Side chain replacements in a minibinder against a DUF596 domain protein

The target is a DUF596 domain-containing protein from Gammaproteobacteria, possibly just one domain of it: MHPAEFSFADRREIFFWALTRLLKEGRIKLAKHGKFLEGSVDEQVERFRQAFPKTEEEMEDGIWFFDESCPGGAVWVLEDGSLEWT

The starting minibinder has 89 residues: NLRKTFKKFLKAKKELNKPGGIKNKKARKEYKKVHKELMDELEKKYPEYKDSDEIVPINLFGSADGYKPDKAEKKIEIILEIIKEYENQ

The two are predicted to dock like this:
């Protein structure tokens, strides 16, 4: 935890930072309705930035990630190159 | 322990991922309950956690994948290292 209390805006930036790093390092891919998202890593992260709730209340303890407005969910790329789907 | 709680969390995520699950009040309530239990267990194993806000990126990863409990801890550690790098810039 940071020494100072994080604002919701600060926590959003941490999320985008982590998402970018996971995607660029090839640890995850994003998918929705069984289809991988198109576009560069930066374009996919920008879609998240635009869709991400403006208030913590709208996140509803993370339930927003299941909402249709969420651009996608993670599919983990394992060490052997296989994919870990839902 | 953490592994048992993580299994409960994955089950709660699975219920929300079912058709109509996000609209199911019981499924939503169970998810919030187990999410809190998971954050409490994570704080025990990784004392650097102080609240659930540091786990928001982990919640991203539940809508499209099914974490296996034994691999979930490695994913959490990867995410924690990335967050630590953000804090250090």
């Amino acid at each position: 935890m940071h020494p100072a209390e994080f604002s919701f805006a600060d926590r959003r930036e941490i999320f985008f930072w982590a998402l970018t790093r996971l995607l660029k390092e090839g640890r995850i891919k994003l998918a929705k309705h069984g289809k991988f998202l198109e576009g560069s890593v930066d374009e996919q992260v920008e879609r998240f930035r635009q869709a991400f709730p403006k208030t913590e209340e709208e996140m509803e303890d993370g339930i927003w990630f299941f909402d249709e407005s969420c651009p996608g969910g993670a599919v983990w790329v394992l060490e052997d190159g296989s994919l870990e789907w839902t | 322990n953490l592994r048992k709680t993580f299994k409960k969390f994955l089950k709660a995520k699975k219920e929300l991922n079912k058709p109509g699950g996000i609209k199911n009040k019981k499924a939503r309530k169970e998810y919030k309950k187990v999410h809190k239990e998971l954050m409490d267990e994570l704080e025990k194993k990784y004392p650097e956690y102080k609240d659930s806000d540091e786990i928001v990126p982990i919640n991203l990863f539940g809508s499209a994948d099914g974490y296996k409990p034994d691999k979930a801890e490695k994913k959490i550690e990867i995410i924690l290292e990335i967050i630590k790098e953000y804090e250090n810039q």

The site combines hydrophobic patches with nearby charges. Binder helices 1 and 2 cover target I63 and F66, beside the acidic E60, while helix 3 and the following loop meet target F15 and F65. Helix 5 lies along target I14, W17 and R21 and also reaches W76 and E84.

All structures and changes in binding here are computed, and none has been checked by experiment. Each round starts from the parent, meaning the best design so far, and all replacements are in the binder.

Round 1 tries K75W/Y86I, which gives a much poorer predicted binder. In helix 5 of the parent, K75 lies against target W76 and forms a salt bridge with target E84, while Y86 rests on target I14 and W17. Neither new side chain keeps a steady contact. Lysine probably suits its spot by offering both a hydrocarbon stem and a charged tip, but either replacement could be responsible.

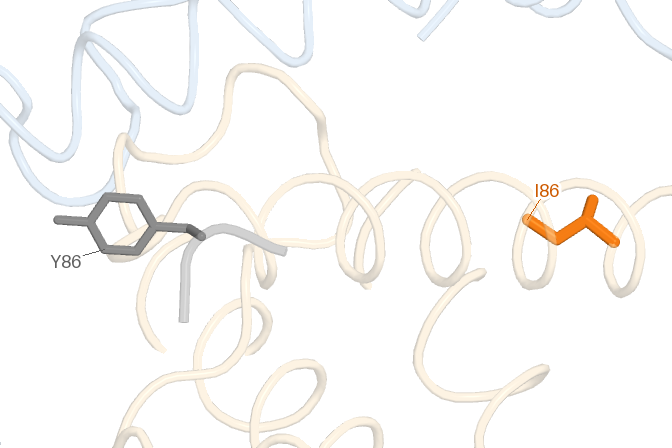
Y86I is shown with the old binder laid onto the new pose, the old side chain gray and the new one orange; target residues, blue elsewhere, are too distant to be drawn. These views use one predicted model apiece and draw its polar contacts as dashes; a bond that most other predictions lack is treated as absent in the text.

Round 2, F61W/A64V/Y86I, yields a poorer predicted binder. Loop residue F61 contacts target I28 and A74, whereas the larger tryptophan only grazes target W76. Position 64 in helix 4 stays marginal. This time I86 keeps the tyrosine's partners, so isoleucine can reach them, though perhaps with less surface.

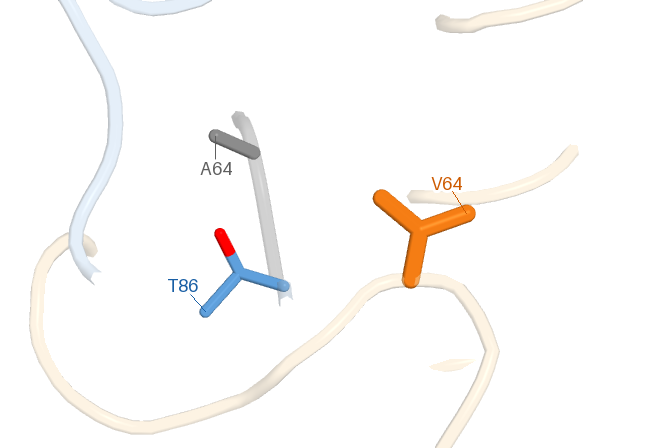
A64V beside target T86, with the old binder laid onto the new pose.

In round 3, K32E/K50L/A64K makes a much poorer predicted binder. K32 in helix 2 gives up target I63 and its salt bridge with target E60, and the glutamate ends up near another acid, target D61. L50 gains target P3 and F6, and K64 leans on target T86, but the charge reversal plausibly outweighs these additions.

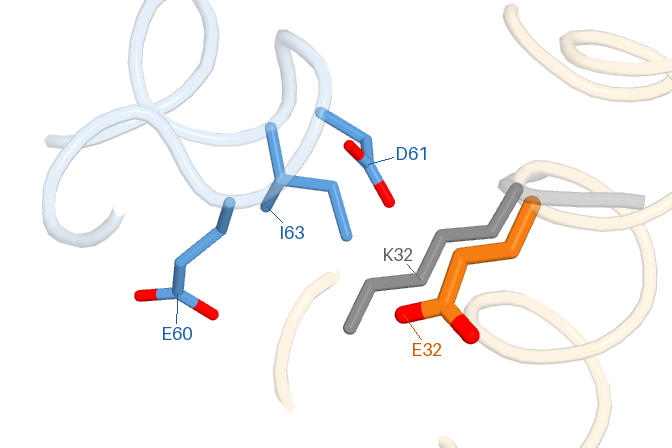
K32E with target E60, D61 and I63.

L16Q/A64V, in round 4, is a poorer predicted binder. Q16 in helix 1 still meets target F66, although a polar amide is probably a less suitable partner for that ring than leucine. V64 settles against target T86, while the unchanged binder K32 loses its salt bridge with target E60.

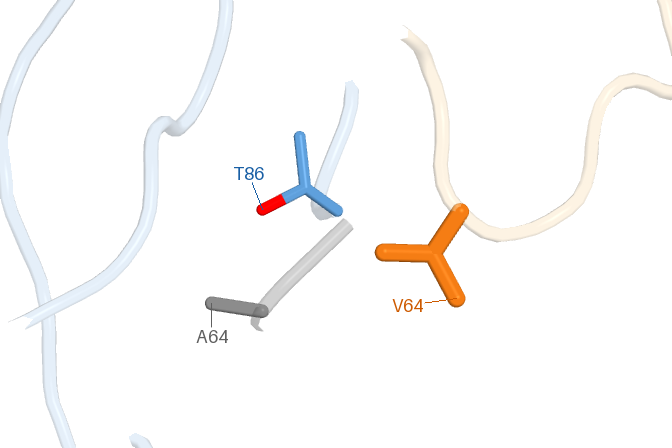
A64V and target T86, with the old binder superimposed on the new pose.

Round 5 brings D65Q/K75R, and predicted binding is about the same. Arginine preserves both the contact with target W76 and the salt bridge with target E84, as one might expect of another long, positive side chain. Binder position 65 only skims the target either way. The starting design remains the parent.

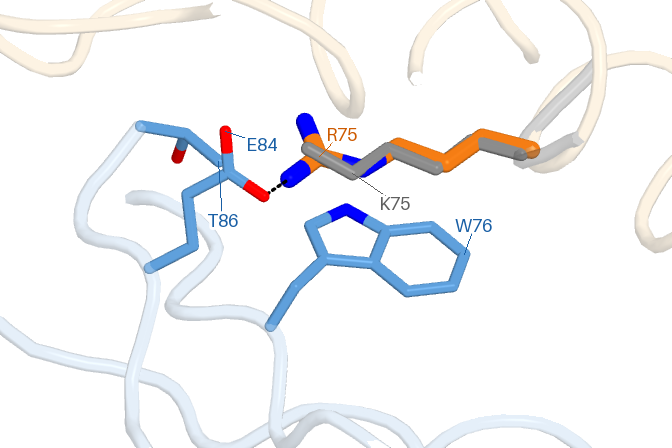
K75R among target W76, E84 and T86.

With D65G/Y86A, round 6 produces a poorer predicted binder. A86 still touches target I14 and W17, but a methyl group can cover much less of them than a tyrosine ring. G65 stays peripheral and may loosen helix 4. New contacts from binder I79 to target W76 and binder E87 to target F6 evidently do not compensate.

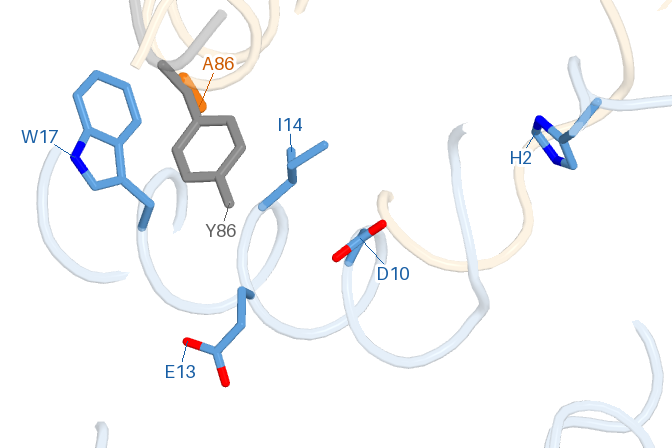
Y86A with target H2, D10, E13, I14 and W17.

Round 7, K50F/E54M/E87Q, leaves predicted binding essentially unchanged and is not kept. In helix 3, position 50 has no lasting partner before or after, and M54 lets go of target M1. Q87 just brushes target F6, and binder I79 picks up target L22 and W76. Hydrophobic side chains seem to add little when they find nothing to rest against.

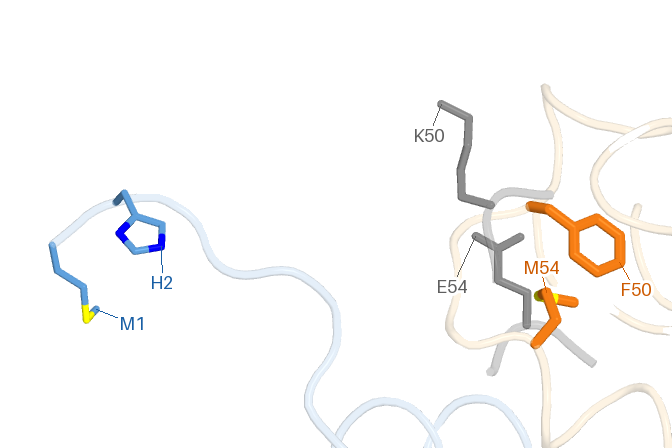
E54M and K50F near target M1 and H2.

A poorer predicted binder comes from E54D/E85L/Q89N in round 8. D54 trades target M1 for a salt bridge with target R11. Near the binder's C terminus, L85 gives up the salt bridge with target R21 and meets target W17, which the shortened N89 no longer holds. The losses at this end may outweigh the new ion pair.

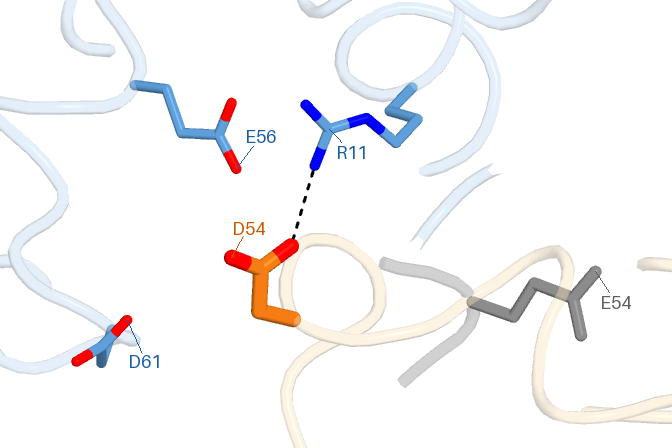
E54D with target R11, E56 and D61, the old binder overlaid on the new pose.

Round 9 tests V56I/L60I, and the result is about as good a predicted binder as the parent, which stays. Both positions lose target F15, which V56 had brushed and L60 had contacted more fully, and I60 only skims target W76. Those particular contacts with F15 appear to contribute little.

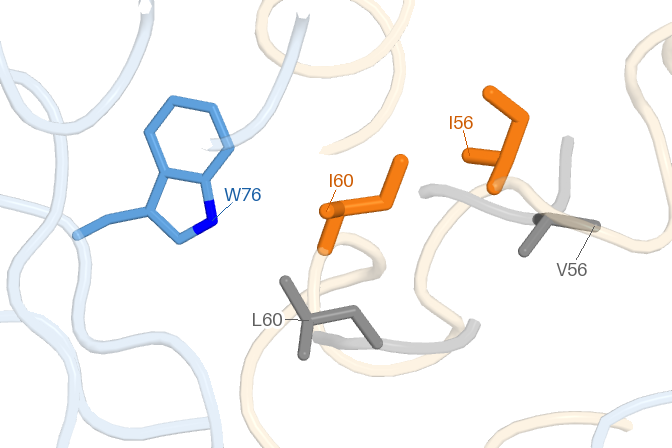
L60I and V56I with target W76, the old binder laid onto the new pose.

In round 10, I78Y/I82A is a poorer predicted binder. Y78 keeps target R27 and adds a hydrogen bond to it, and salt bridges appear from binder K74 to target E79 and binder E81 to target R21. A82 retains target A18 and R21 but loses L22 and the backbone hydrogen bond with W17. The added polar contacts probably cannot make up for removing isoleucine's bulk from this hydrophobic patch.

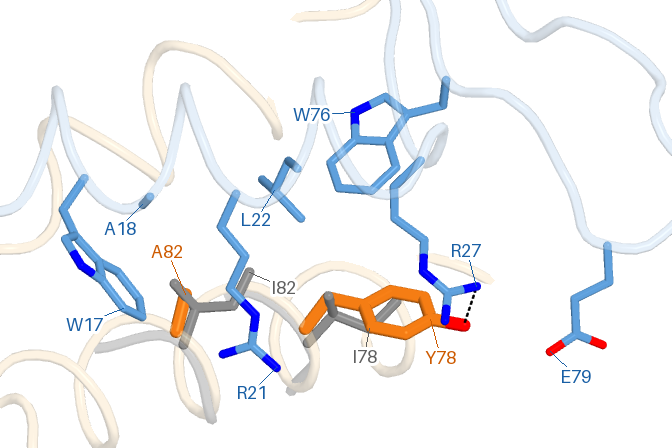
I82A and I78Y with target W17, A18, R21, L22, R27, W76 and E79.

Round 11 combines R28F/Y31F/K75Y and gives a much poorer predicted binder. F28 loses the salt bridge with target E60 and most of its contact with I63, while F31 keeps target I63 and F66. Y75 stays on target W76 but exchanges the salt bridge with E84 for a hydrogen bond. The binder also shifts, taking its L16, N17 and I22 off target F66 as its F9 moves in. The lost positive charges are plausible causes, though neither is tested alone.

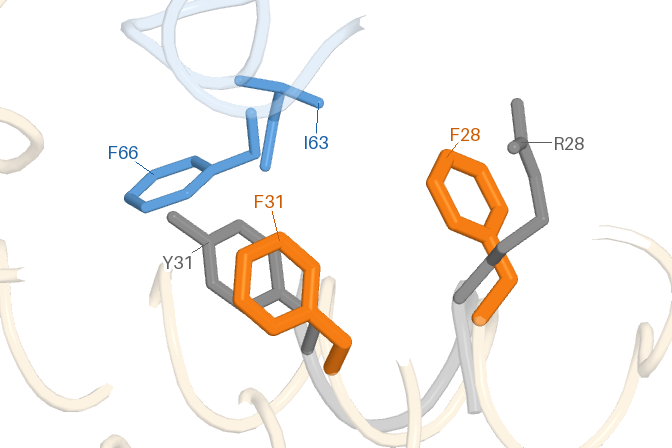
Y31F and R28F beside target I63 and F66, with the old binder superimposed on the new pose.

R28F/E85F/E87D makes round 12 a much poorer predicted binder. No reliable arrangement of the complex emerges, so the new contacts cannot be read. In the parent, R28 pairs with target E60 and E85 with target R21, and phenylalanine can supply neither salt bridge.

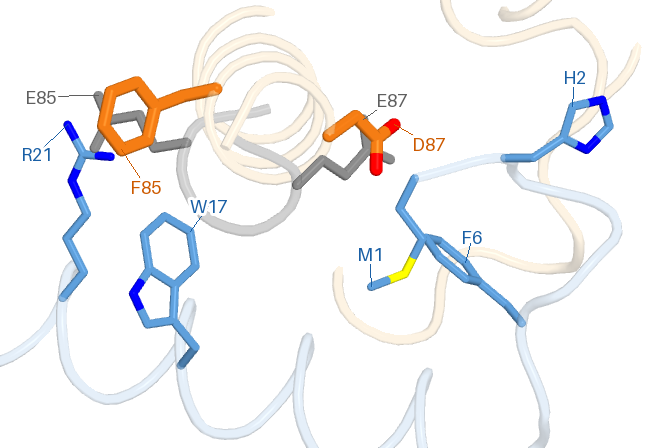
E85F and E87D with target M1, H2, F6, W17 and R21.

Round 13 tries H35K/N59F, which gives a better predicted binder. N59 in helix 3 had contacted only target F65, whereas phenylalanine reaches into a largely hydrophobic pocket of target F15, L30, F48, F65, G73 and A74. In helix 2, K35 turns a glancing contact with target D61 into a salt bridge. Filling the pocket and complementing the acidic loop could both help, and both replacements pass into the new parent.

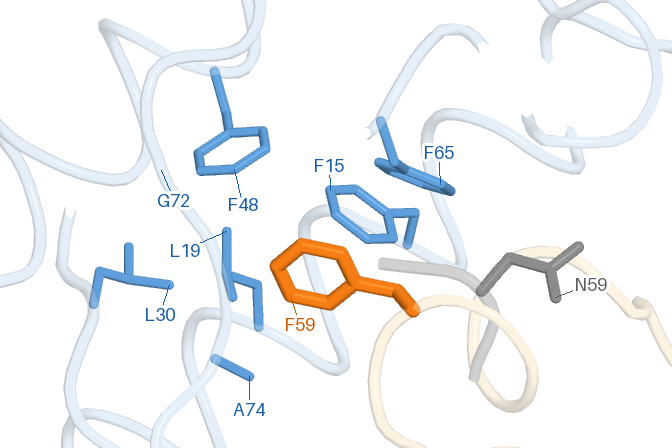
N59F among target F15, L19, L30, F48, F65, G72 and A74.

Round 14, R28M/D51E/F59I, yields a much poorer predicted binder. I59 holds none of the ring's pocket contacts, suggesting that hydrophobicity without the size and shape is insufficient. M28 keeps target I63, but both it and binder K32 are left without a salt bridge to target E60. E51 remains peripheral, so the pocket and the acidic loop are the likelier sources of the drop.

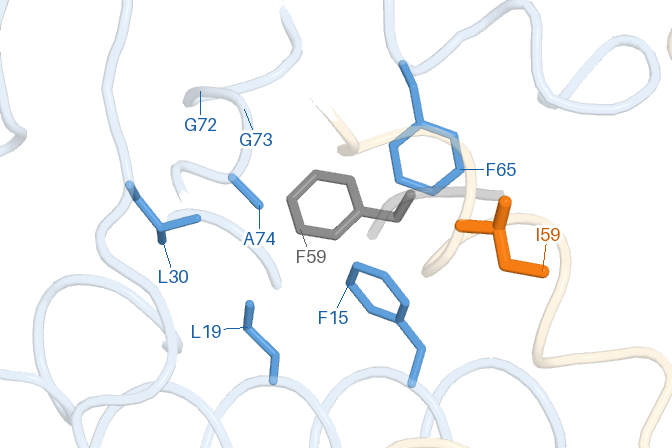
F59I with target F15, L19, L30, F65, G72, G73 and A74.

In round 15, D51N/I58V/F61G makes a better predicted binder. Where D51 hardly reached the target, N51 rests on target P3 and F6 and hydrogen bonds to the P3 backbone. V58 keeps target F65 and adds F15. F61 is only marginally engaged in this parent, so glycine sacrifices little and may let helix 3 settle, as binder I55 gains target I14 and binder F59 gains target L19. All three replacements are carried forward, with their separate shares unknown.

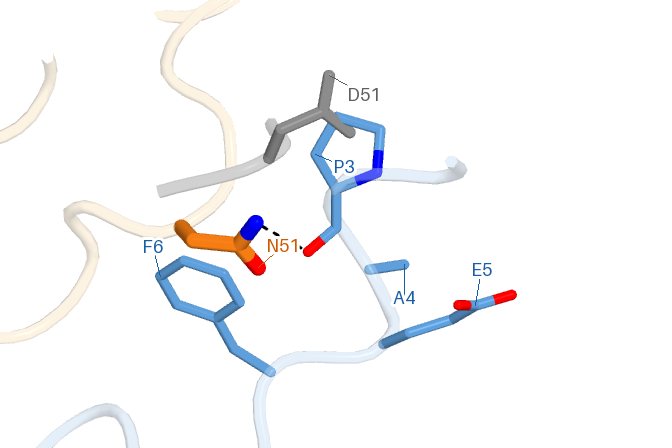
D51N with target P3, A4, E5 and F6, the old binder overlaid on the new pose.

A much poorer predicted binder follows from I22W/Y31I/E54V in round 16. In the parent, both I22 and Y31 span target I63 and F66. W22 loses the former and I31 the latter, which likely leaves this patch less well covered. V54 gains closer contact with target R11 and F65 without rescuing the design.

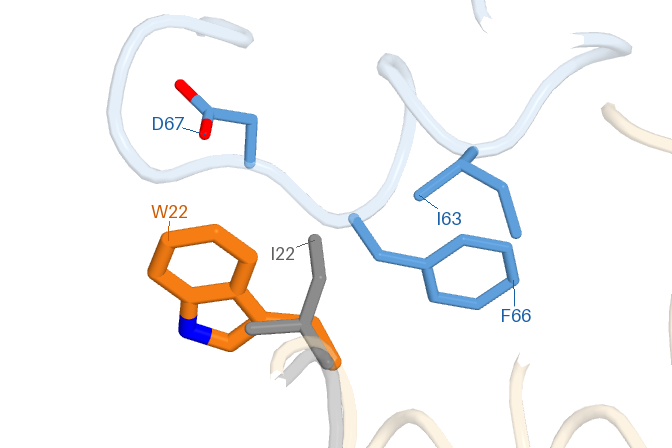
I22W beside target I63, F66 and D67.

Round 17 introduces I79H/Y86L and is a much poorer predicted binder. H79 still meets target W76, and L86 still meets target I14 and W17, so the local partners do not explain the result. The binder does move, rearranging the contacts of helix 3. A more polar residue at 79 or the missing ring at 86 may change how helix 5 sits.

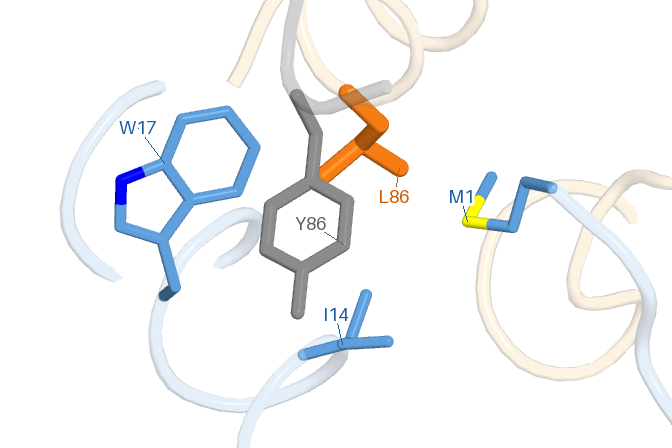
Y86L with target M1, I14 and W17, the old binder laid onto the new pose.

With K13F/E85W/Y86L, round 18 gives a much poorer predicted binder. F13 keeps target F66 but loses T86, and W85 abandons the salt bridge with target R21 to lie against W17. L86 retains its partners, yet target W17 loses its contact with binder Q89 and its hydrogen bond with binder I82. Disruption around this tryptophan and the missing ion pair may both contribute.

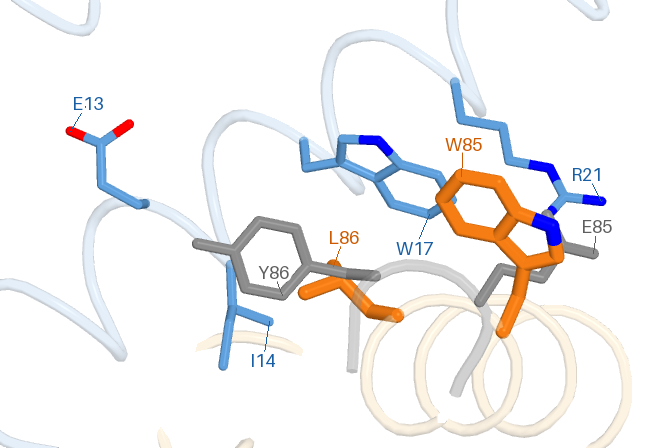
Y86L and E85W with target E13, I14, W17 and R21.

Round 19, I76V/E87L, produces a better predicted binder, and both replacements are kept. Position 87 in helix 5 touches target F6 before and after, and leucine is plausibly a more suitable neighbor for that ring than a charged glutamate. Position 76 has no steady target contact in either form, though an indirect effect is possible. Binder S63 and A64 also gain backbone hydrogen bonds with target E84, while binder D65 comes close to that like charge.

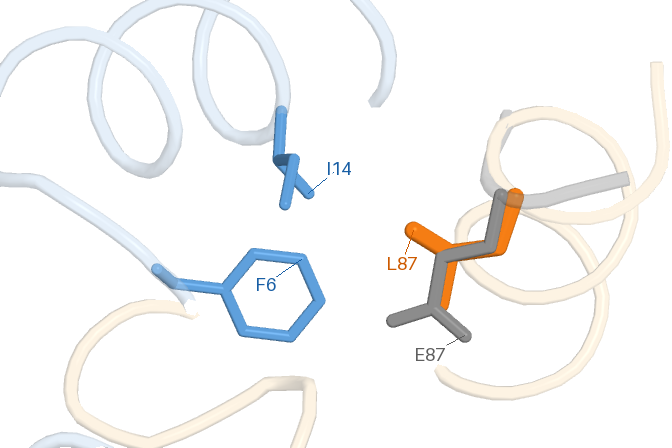
E87L beside target F6 and I14.

The round 19 design is the best overall and a much better predicted binder than the start. It carries H35K/D51N/I58V/N59F/F61G/I76V/E87L: NLRKTFKKFLKAKKELNKPGGIKNKKARKEYKKVKKELMDELEKKYPEYKNSDEIVPVFLGGSADGYKPDKAEKKVEIILEIIKEYLNQ

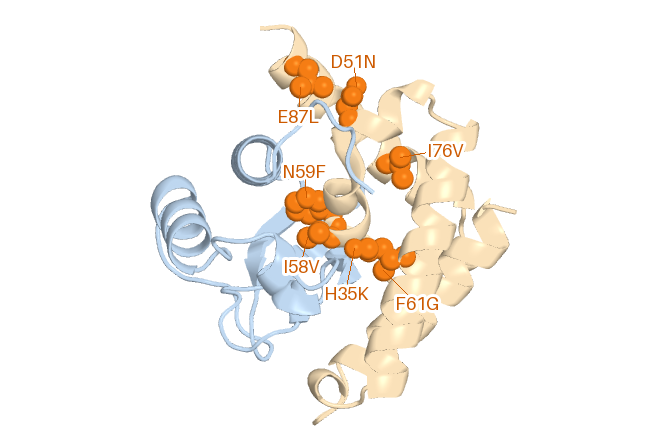
The whole final complex, with the target pale blue, the binder pale orange and the side chains that differ from the start as orange spheres.

Since every round changes several residues, the preferences of single positions are inferences. At the center, the predictions favor phenylalanine at binder 59, which in the final model sits against target F15, L19, L22 and I28, supported by the aliphatic binder I55 and V58. A large side chain at binder 61 appears unnecessary alongside F59. Over target I63 and F66, they favor keeping binder L16, I22 and the aromatic Y31, with positive residues at binder 28, 32 and 35 facing target E60 and D61.

Along helix 5, the predictions favor lysine or arginine at 75 for target W76 and E84, isoleucines at 79 and 82 around target L22, glutamate at 85 for target R21, tyrosine at 86 for target I14 and W17, and leucine at 87 for target F6. They argue against putting an acid at binder 32, exchanging the salt bridges of binder 28, 75 or 85 for hydrophobic bulk, and shrinking binder 59, 82 or 86. The favored pattern is to add hydrophobic surface where the target offers a matching patch or pocket, while preserving the charge pairs around it.